# Designing a minibinder against an XRE family transcriptional regulator

This site on an XRE family transcriptional regulator from Bacillota mixes charged, polar and nonpolar chemistry. Long, flexible arginines and lysines lie among a proline, a tyrosine, a leucine and small polar groups. A binder has to cover the nonpolar surfaces while leaving the charges with either a partner or access to water.

Target sequence: MTKETIAEKLLKLRSKKPRYEVAKEVGISLSALQMYENGQRIPRDDIKVRIANYYKVSVEAIFFDTKPHESCGSNEERRKTS

Starting minibinder, 81 residues: QFHMSLASISKKELKRLFKREIKKNGSSINSAKNVMRRILRMFVKEGNEDELAEVLNIGTDALLDLGYSDSDIIKIAEMAA

Co-folded model of the target and the binder:
Amino acid sequence: MTKETIAEKLLKLRSKKPRYEVAKEVGISLSALQMYENGQRIPRDDIKVRIANYYKVSVEAIFFDTKPHESCGSNEERRKTS
Amino acid sequence: QFHMSLASISKKELKRLFKREIKKNGSSINSAKNVMRRILRMFVKEGNEDELAEVLNIGTDALLDLGYSDSDIIKIAEMAA
């Protein structure tokens, strides 16, 4: 999943809340939240869980593609079955 | 009724207003908080949480641009809101 797609989802989830409130409640800096929301950086796994818990959604809903975006999926590997 | 409507100012203009007022009033946390409160009172109708969040986001972006630390910005926003 691209940083841009993650950023779009984060912006929609935050919606009308102030960024400082989300940053405080998740336990991240405003600068970090800004980078995630503008597509500059993907959070570490522990931060992904905190963000998902704060917004009451699964980690997959924000940070992972929950359905194929093409017929073979991206980056196909032998251990992945379609 | 005479109020400053949030619809009457662009986000870019409001951010410039924040930066100008903060620079004018000194860089302390207390000074920045007072500027933020004044601008909130100017543009946010009482009880309008959507306008509050929008103006706070623009104000904290202005503080980031001015080089405030993230911890100071969070403190300023909490104190002003």

The structures and binding effects described here may be plausible, but all are computed and none is measured.

The starting binder meets the target with helices 3 and 4. On helix 3, D50 and D61 form salt bridges with target K16 and R19, respectively, A53 and L56 rest against target P18, and N57 hydrogen bonds with target R19. On helix 4, D70 hydrogen bonds with target S31, while I73, I74 and A77 together cover target L30 and Y20, and E78 pairs with target K24.

All mutations are in the binder. Each mutant is made from the baseline, meaning the best design so far, and is compared with it.

1. D50V+L56V+N57W is predicted to be very damaging. The mutant has no reliable placement on the target, so its contacts are unknown. It removes the charge that pairs with target K16, shortens the side chain against target P18 and puts a bulky indole where an amide bonds to the backbone of target R19. Any of these helix 3 changes could be responsible.

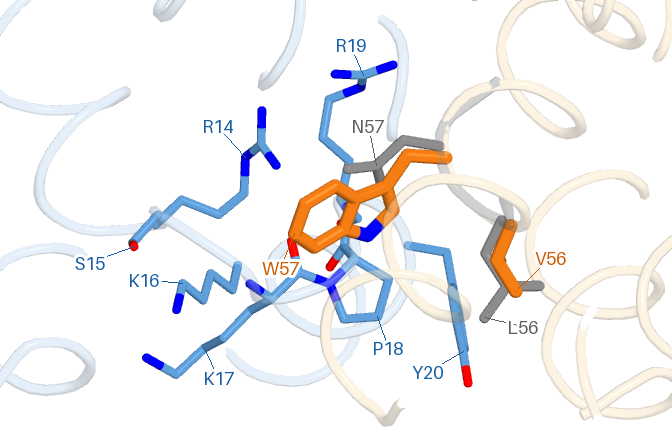
N57W and L56V overlaid on the baseline pose near target P18 and R19, with old side chains in gray, new ones in orange and target residues in blue. In every panel, a dashed line is a polar contact in that particular model; the description keeps to bonds found in a majority of the models.

2. A77V comes out behind in the prediction. The alanine on helix 4 lies against target Y20, and with valine the binder has no well-defined pose. Valine branches close to the backbone, which may suit the helix poorly or fit awkwardly against the ring.

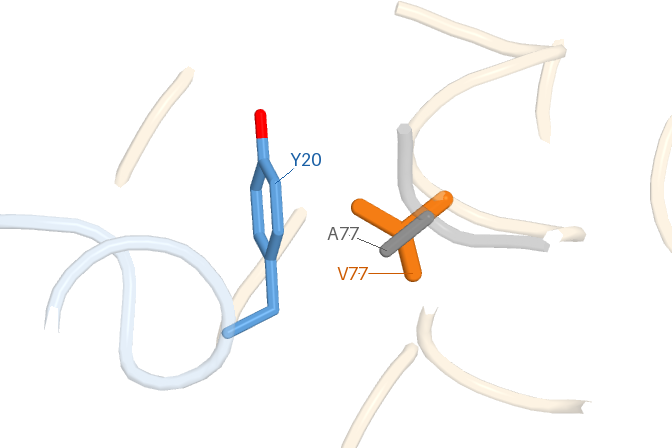
A77V beside target Y20.

3. With D50F+I74R+A77L, predicted affinity falls sharply. No dependable complex emerges. The acid facing target K16 is gone, and an arginine replaces the isoleucine that touches target Y20, K24 and L30, plausibly bringing like charges together. The effect of leucine at 77 cannot be separated from these changes.

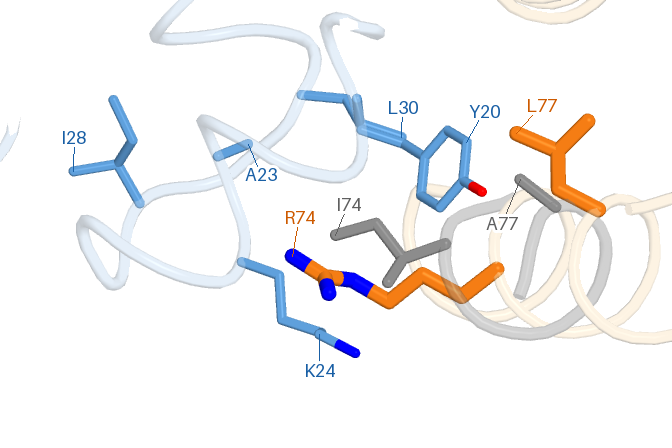
I74R and A77L near target Y20, K24 and L30.

4. D50E+I74F+A77E is predicted to weaken binding greatly. Position 50 keeps its charge, but helix 4 gains a rigid ring at 74 and a carboxylate where alanine meets target Y20. Crowding or the cost of burying a charge could explain the result, though the pose is too uncertain to tell.

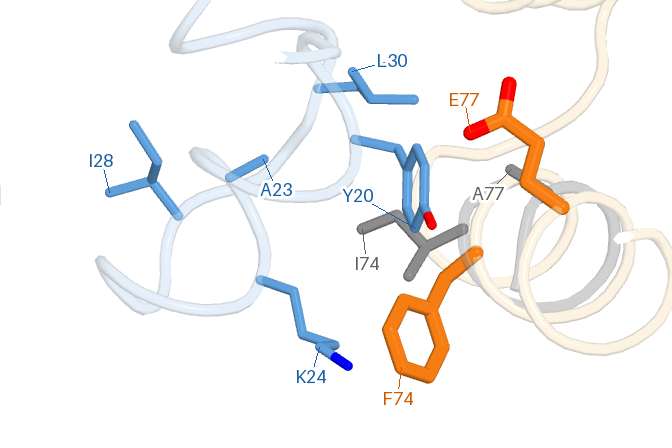
I74F and A77E overlaid on the baseline pose near target Y20, K24 and L30.

5. L64F+D70Y comes out far behind in the prediction. In the baseline, L64 only grazes target S31, while D70 hydrogen bonds to both the backbone and the side chain of that serine. The mutant finds no clear docking position, perhaps because two aromatic rings are too large for this close polar contact.

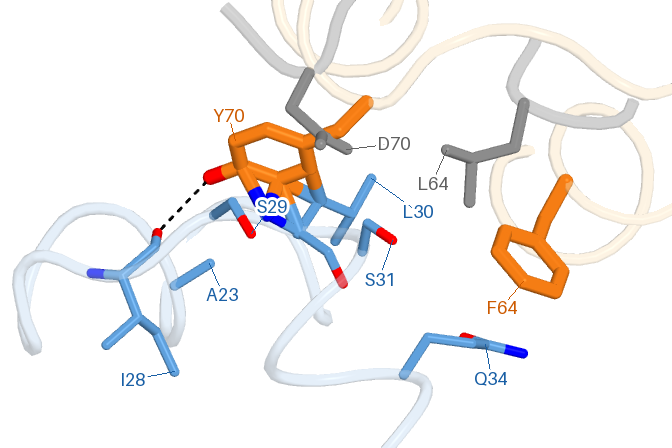
D70Y and L64F around target S29, L30 and S31.

6. E49W+D70S+I74Q is predicted to be highly damaging. Binder E49 makes only glancing contact with target K16, but the other two mutations shorten a hydrogen-bonding partner of target S31 and make the packing against target Y20 and L30 more polar. They seem the likelier causes, although no trustworthy pose is available to check this.

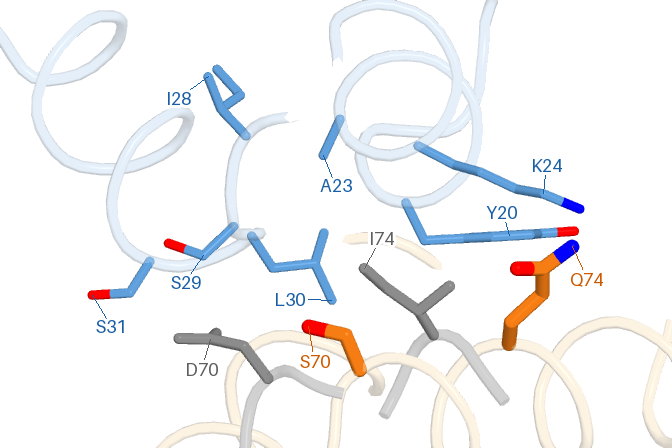
I74Q and D70S near target Y20, K24, L30 and S31.

7. N57D is predicted to strengthen binding. Like the asparagine, the aspartate on helix 3 lies against target R19 and hydrogen bonds to its backbone. A hydrogen bond from the binder's own backbone to that arginine drops out, and a salt bridge to target R14 appears. The gain probably comes from adding a negative charge with almost no change in shape. This mutant replaces the starting design as the baseline.

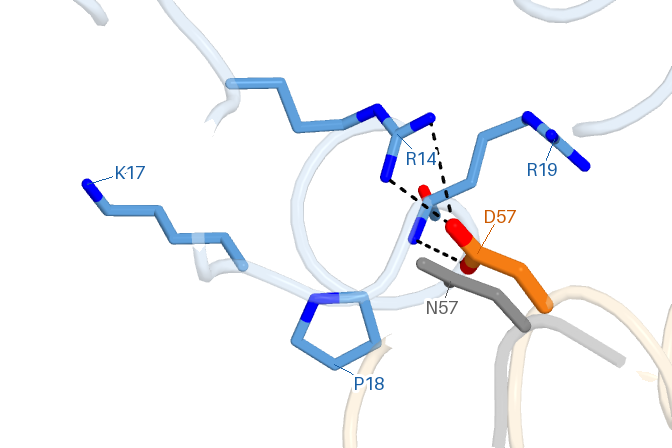
N57D among target R14, K17, P18 and R19.

8. With E49K+E54K, predicted affinity rises. Binder K49 settles against target K16, which the glutamate hardly reaches, and binder A53 also gains contact with it. Position 54 has no lasting target contact before or after. Closer packing may help, but the contacts do not explain why added positive charge suits so basic a site. Both helix 3 mutations are carried forward.

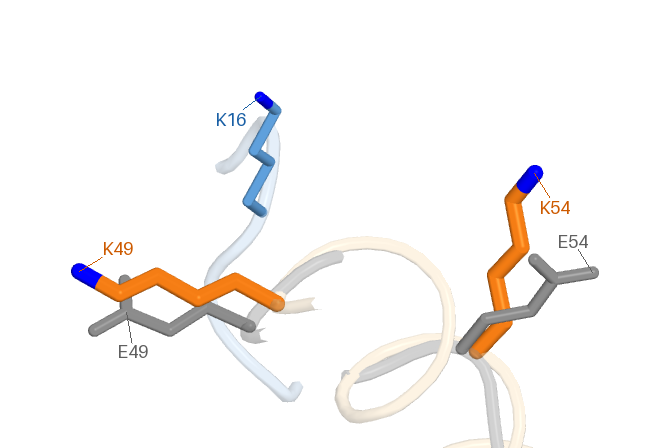
E49K and E54K with target K16.

9. K12R+D50S+A77M is predicted to be advantageous. Position 12 on helix 1 stays out of the interface. Binder D50 by now touches target K16 without a salt bridge, and serine keeps that contact. Methionine lies against target Y20, where its flexible, unbranched chain may cover the ring better than alanine does. Elsewhere, binder T60 gains contact with target L30, and D57 loses a salt bridge that it makes with target R19 in the baseline. No mutation can be credited alone, and all three are kept.

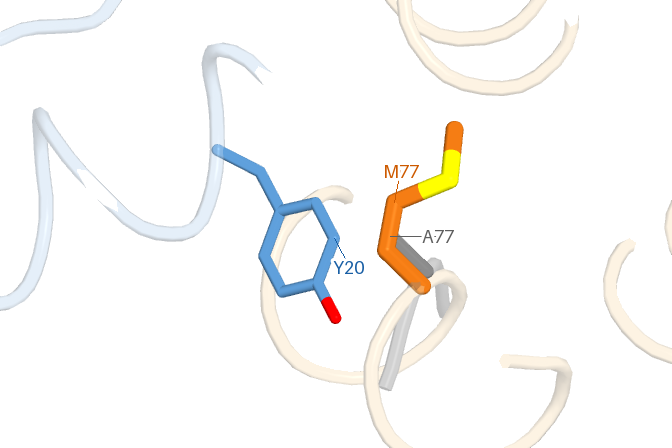
A77M beside target Y20.

10. K11S+D57N is predicted to weaken binding substantially. Neither residue at position 11 on helix 1 engages the target steadily. The asparagine at 57 recovers its original contacts with target R19 but gives up the salt bridge to target R14, and binder K49 loses its contact with target K16. Together with mutant 7, this points to the value of the charge at 57.

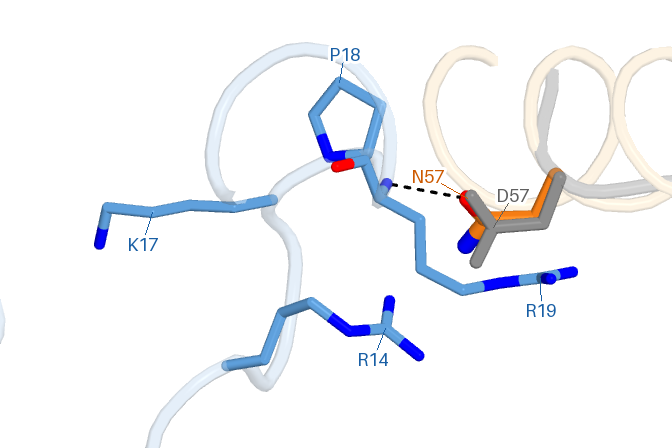
D57N among target R14, K17, P18 and R19.

11. For L56H+D57T, predicted affinity falls steeply. The binder's placement becomes uncertain. Histidine is a more polar partner than leucine for the ring of target P18, and threonine cannot form the salt bridge to target R14, so both mutations may contribute.

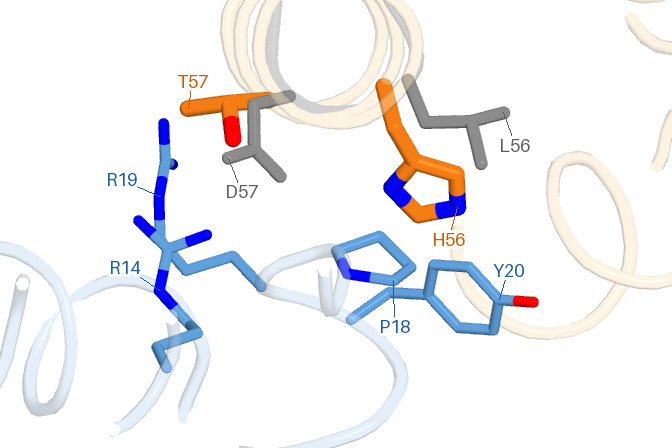
D57T and L56H overlaid on the baseline pose near target R14, P18 and R19.

12. D57F is predicted to be severely damaging. This single change is enough to leave the binder without a convincing pose. A phenyl ring can neither pair with target R14 nor take over the hydrogen bond to the backbone of target R19, and it is probably too large for the space.

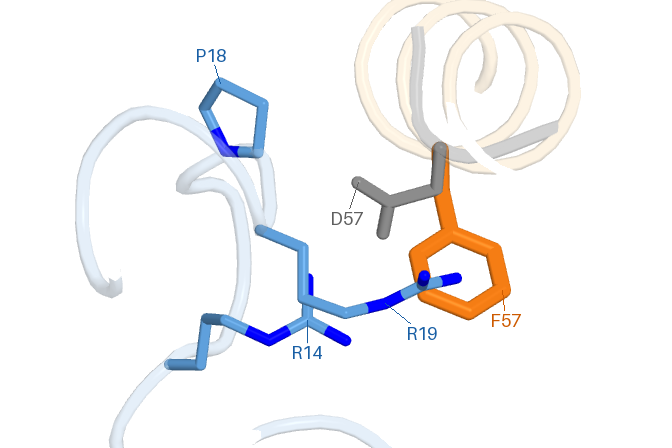
D57F overlaid on the baseline pose beside target R14, P18 and R19.

13. S50N+D61S comes out ahead in the prediction. Asparagine maintains the contact with target K16, while position 61 trades its salt bridge with target R19 for a hydrogen bond to target Q34. Binder L64 now rests on target S31, whereas A53 and E78 lose their packing against target K17 and K24, respectively. An exposed salt bridge can be worth little in water, and the smaller serine may let helix 3 sit more favorably. Both mutations enter the baseline, with their separate shares unknown.

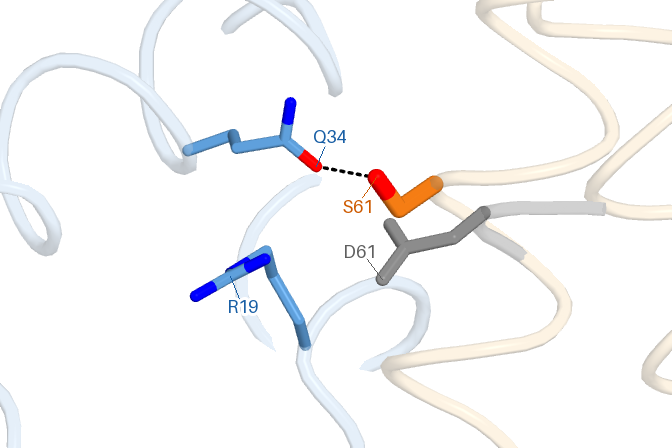
D61S with target R19 and Q34.

14. D57L+D70S+E78M is predicted to weaken binding severely. Three acids disappear together: D57 pairs with target R14, D70 at this stage bonds to the backbone of target L30, and E78 pairs with target K24. No reliable complex is modelled, which is consistent with losing polar anchors on both helices.

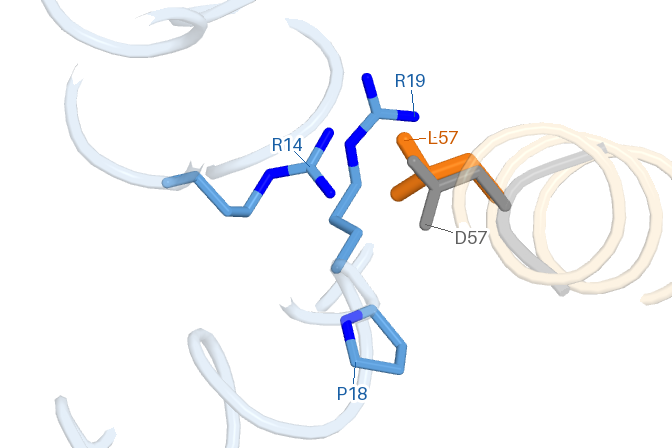
D57L overlaid on the baseline pose near target R14, P18 and R19.

15. N50Y+D57L comes out far behind in the prediction. The binding mode is unresolved. Leucine branches much as aspartate does but offers neither a charge for target R14 nor an acceptor for the backbone of target R19. That loss may suffice, although a tyrosine beside target K16 could add to it.

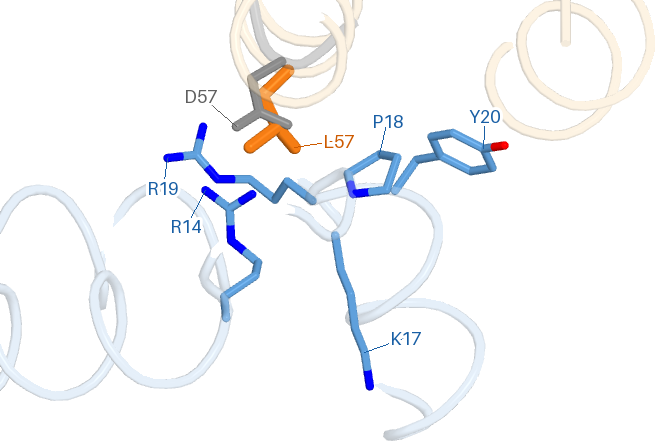
D57L overlaid on the baseline pose among target R14, K17, P18, R19 and Y20.

16. With D57R+L64F, predicted affinity falls a long way. The mutant has no settled position on the target. Arginine at 57 presumably repels target R14 and R19, and phenylalanine may crowd target L30 and S31, where the leucine fits. L64F is also part of mutant 5, but neither case isolates it.

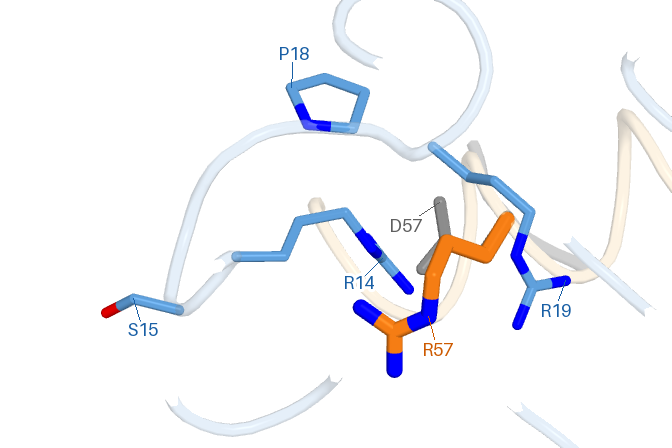
D57R overlaid on the baseline pose near target R14, P18 and R19.

17. L64S+E78D is predicted to be strongly damaging. The pose is uncertain even with binder D57 intact. Serine removes most of the side chain that covers target L30 and S31, and aspartate, one carbon shorter than glutamate, may not reach target K24.

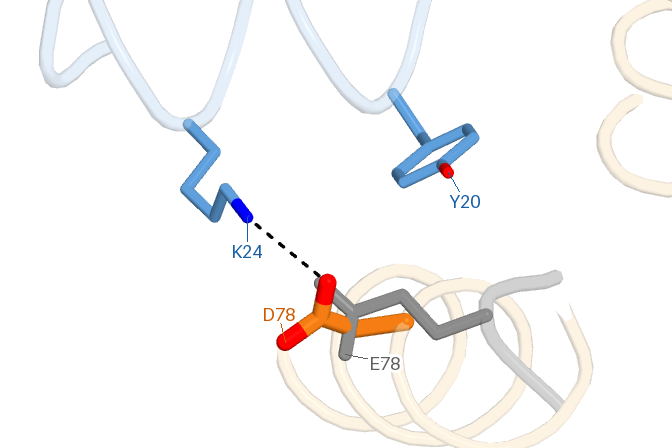
E78D near target Y20 and K24.

The best design overall is mutant 13, which carries K12R+E49K+D50N+E54K+N57D+D61S+A77M relative to the start. It comes out far ahead of the starting design in the prediction, and its interface is modelled with confidence.

Final sequence: QFHMSLASISKRELKRLFKREIKKNGSSINSAKNVMRRILRMFVKEGNKNELAKVLDIGTSALLDLGYSDSDIIKIMEMAA

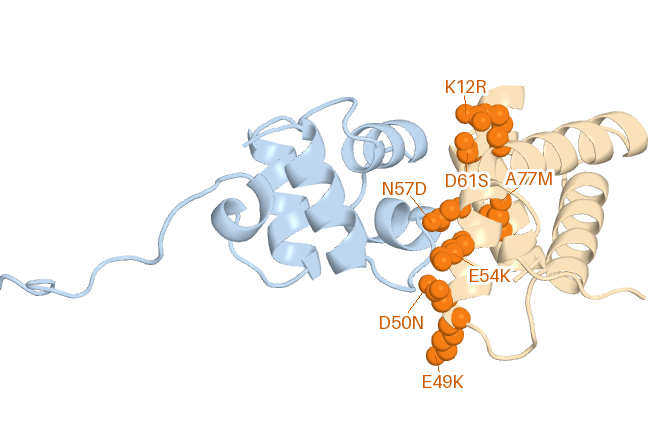
The whole final complex, with the target in pale blue, the binder in pale orange and the side chains that differ from the start as orange spheres.

The predictions favor a binder with a few well-placed acids and nonpolar packing between them. The clearest preference is for aspartate at 57, which reaches both target R14 and the backbone of target R19. On helix 4, D70 bonds to the backbone of target L30 and E78 pairs with target K24, though neither is changed in isolation. For packing, the favored side chains are nonaromatic: L56 on target P18, T60, L64 and I73 around target L30, I74 along target K24, and M77 on target Y20.

Not every positive charge on the target appears to need an acid. The best predicted design meets target K16 with N50 and A53, and uses the small, neutral S61 to hydrogen bond with target Q34. The predictions argue against replacing D57 and against valine at 77. On the less direct evidence of combined mutations, they also disfavor adding aromatic bulk to the interface, making positions 56, 64 or 74 polar, and shortening the side chains at 70 and 78.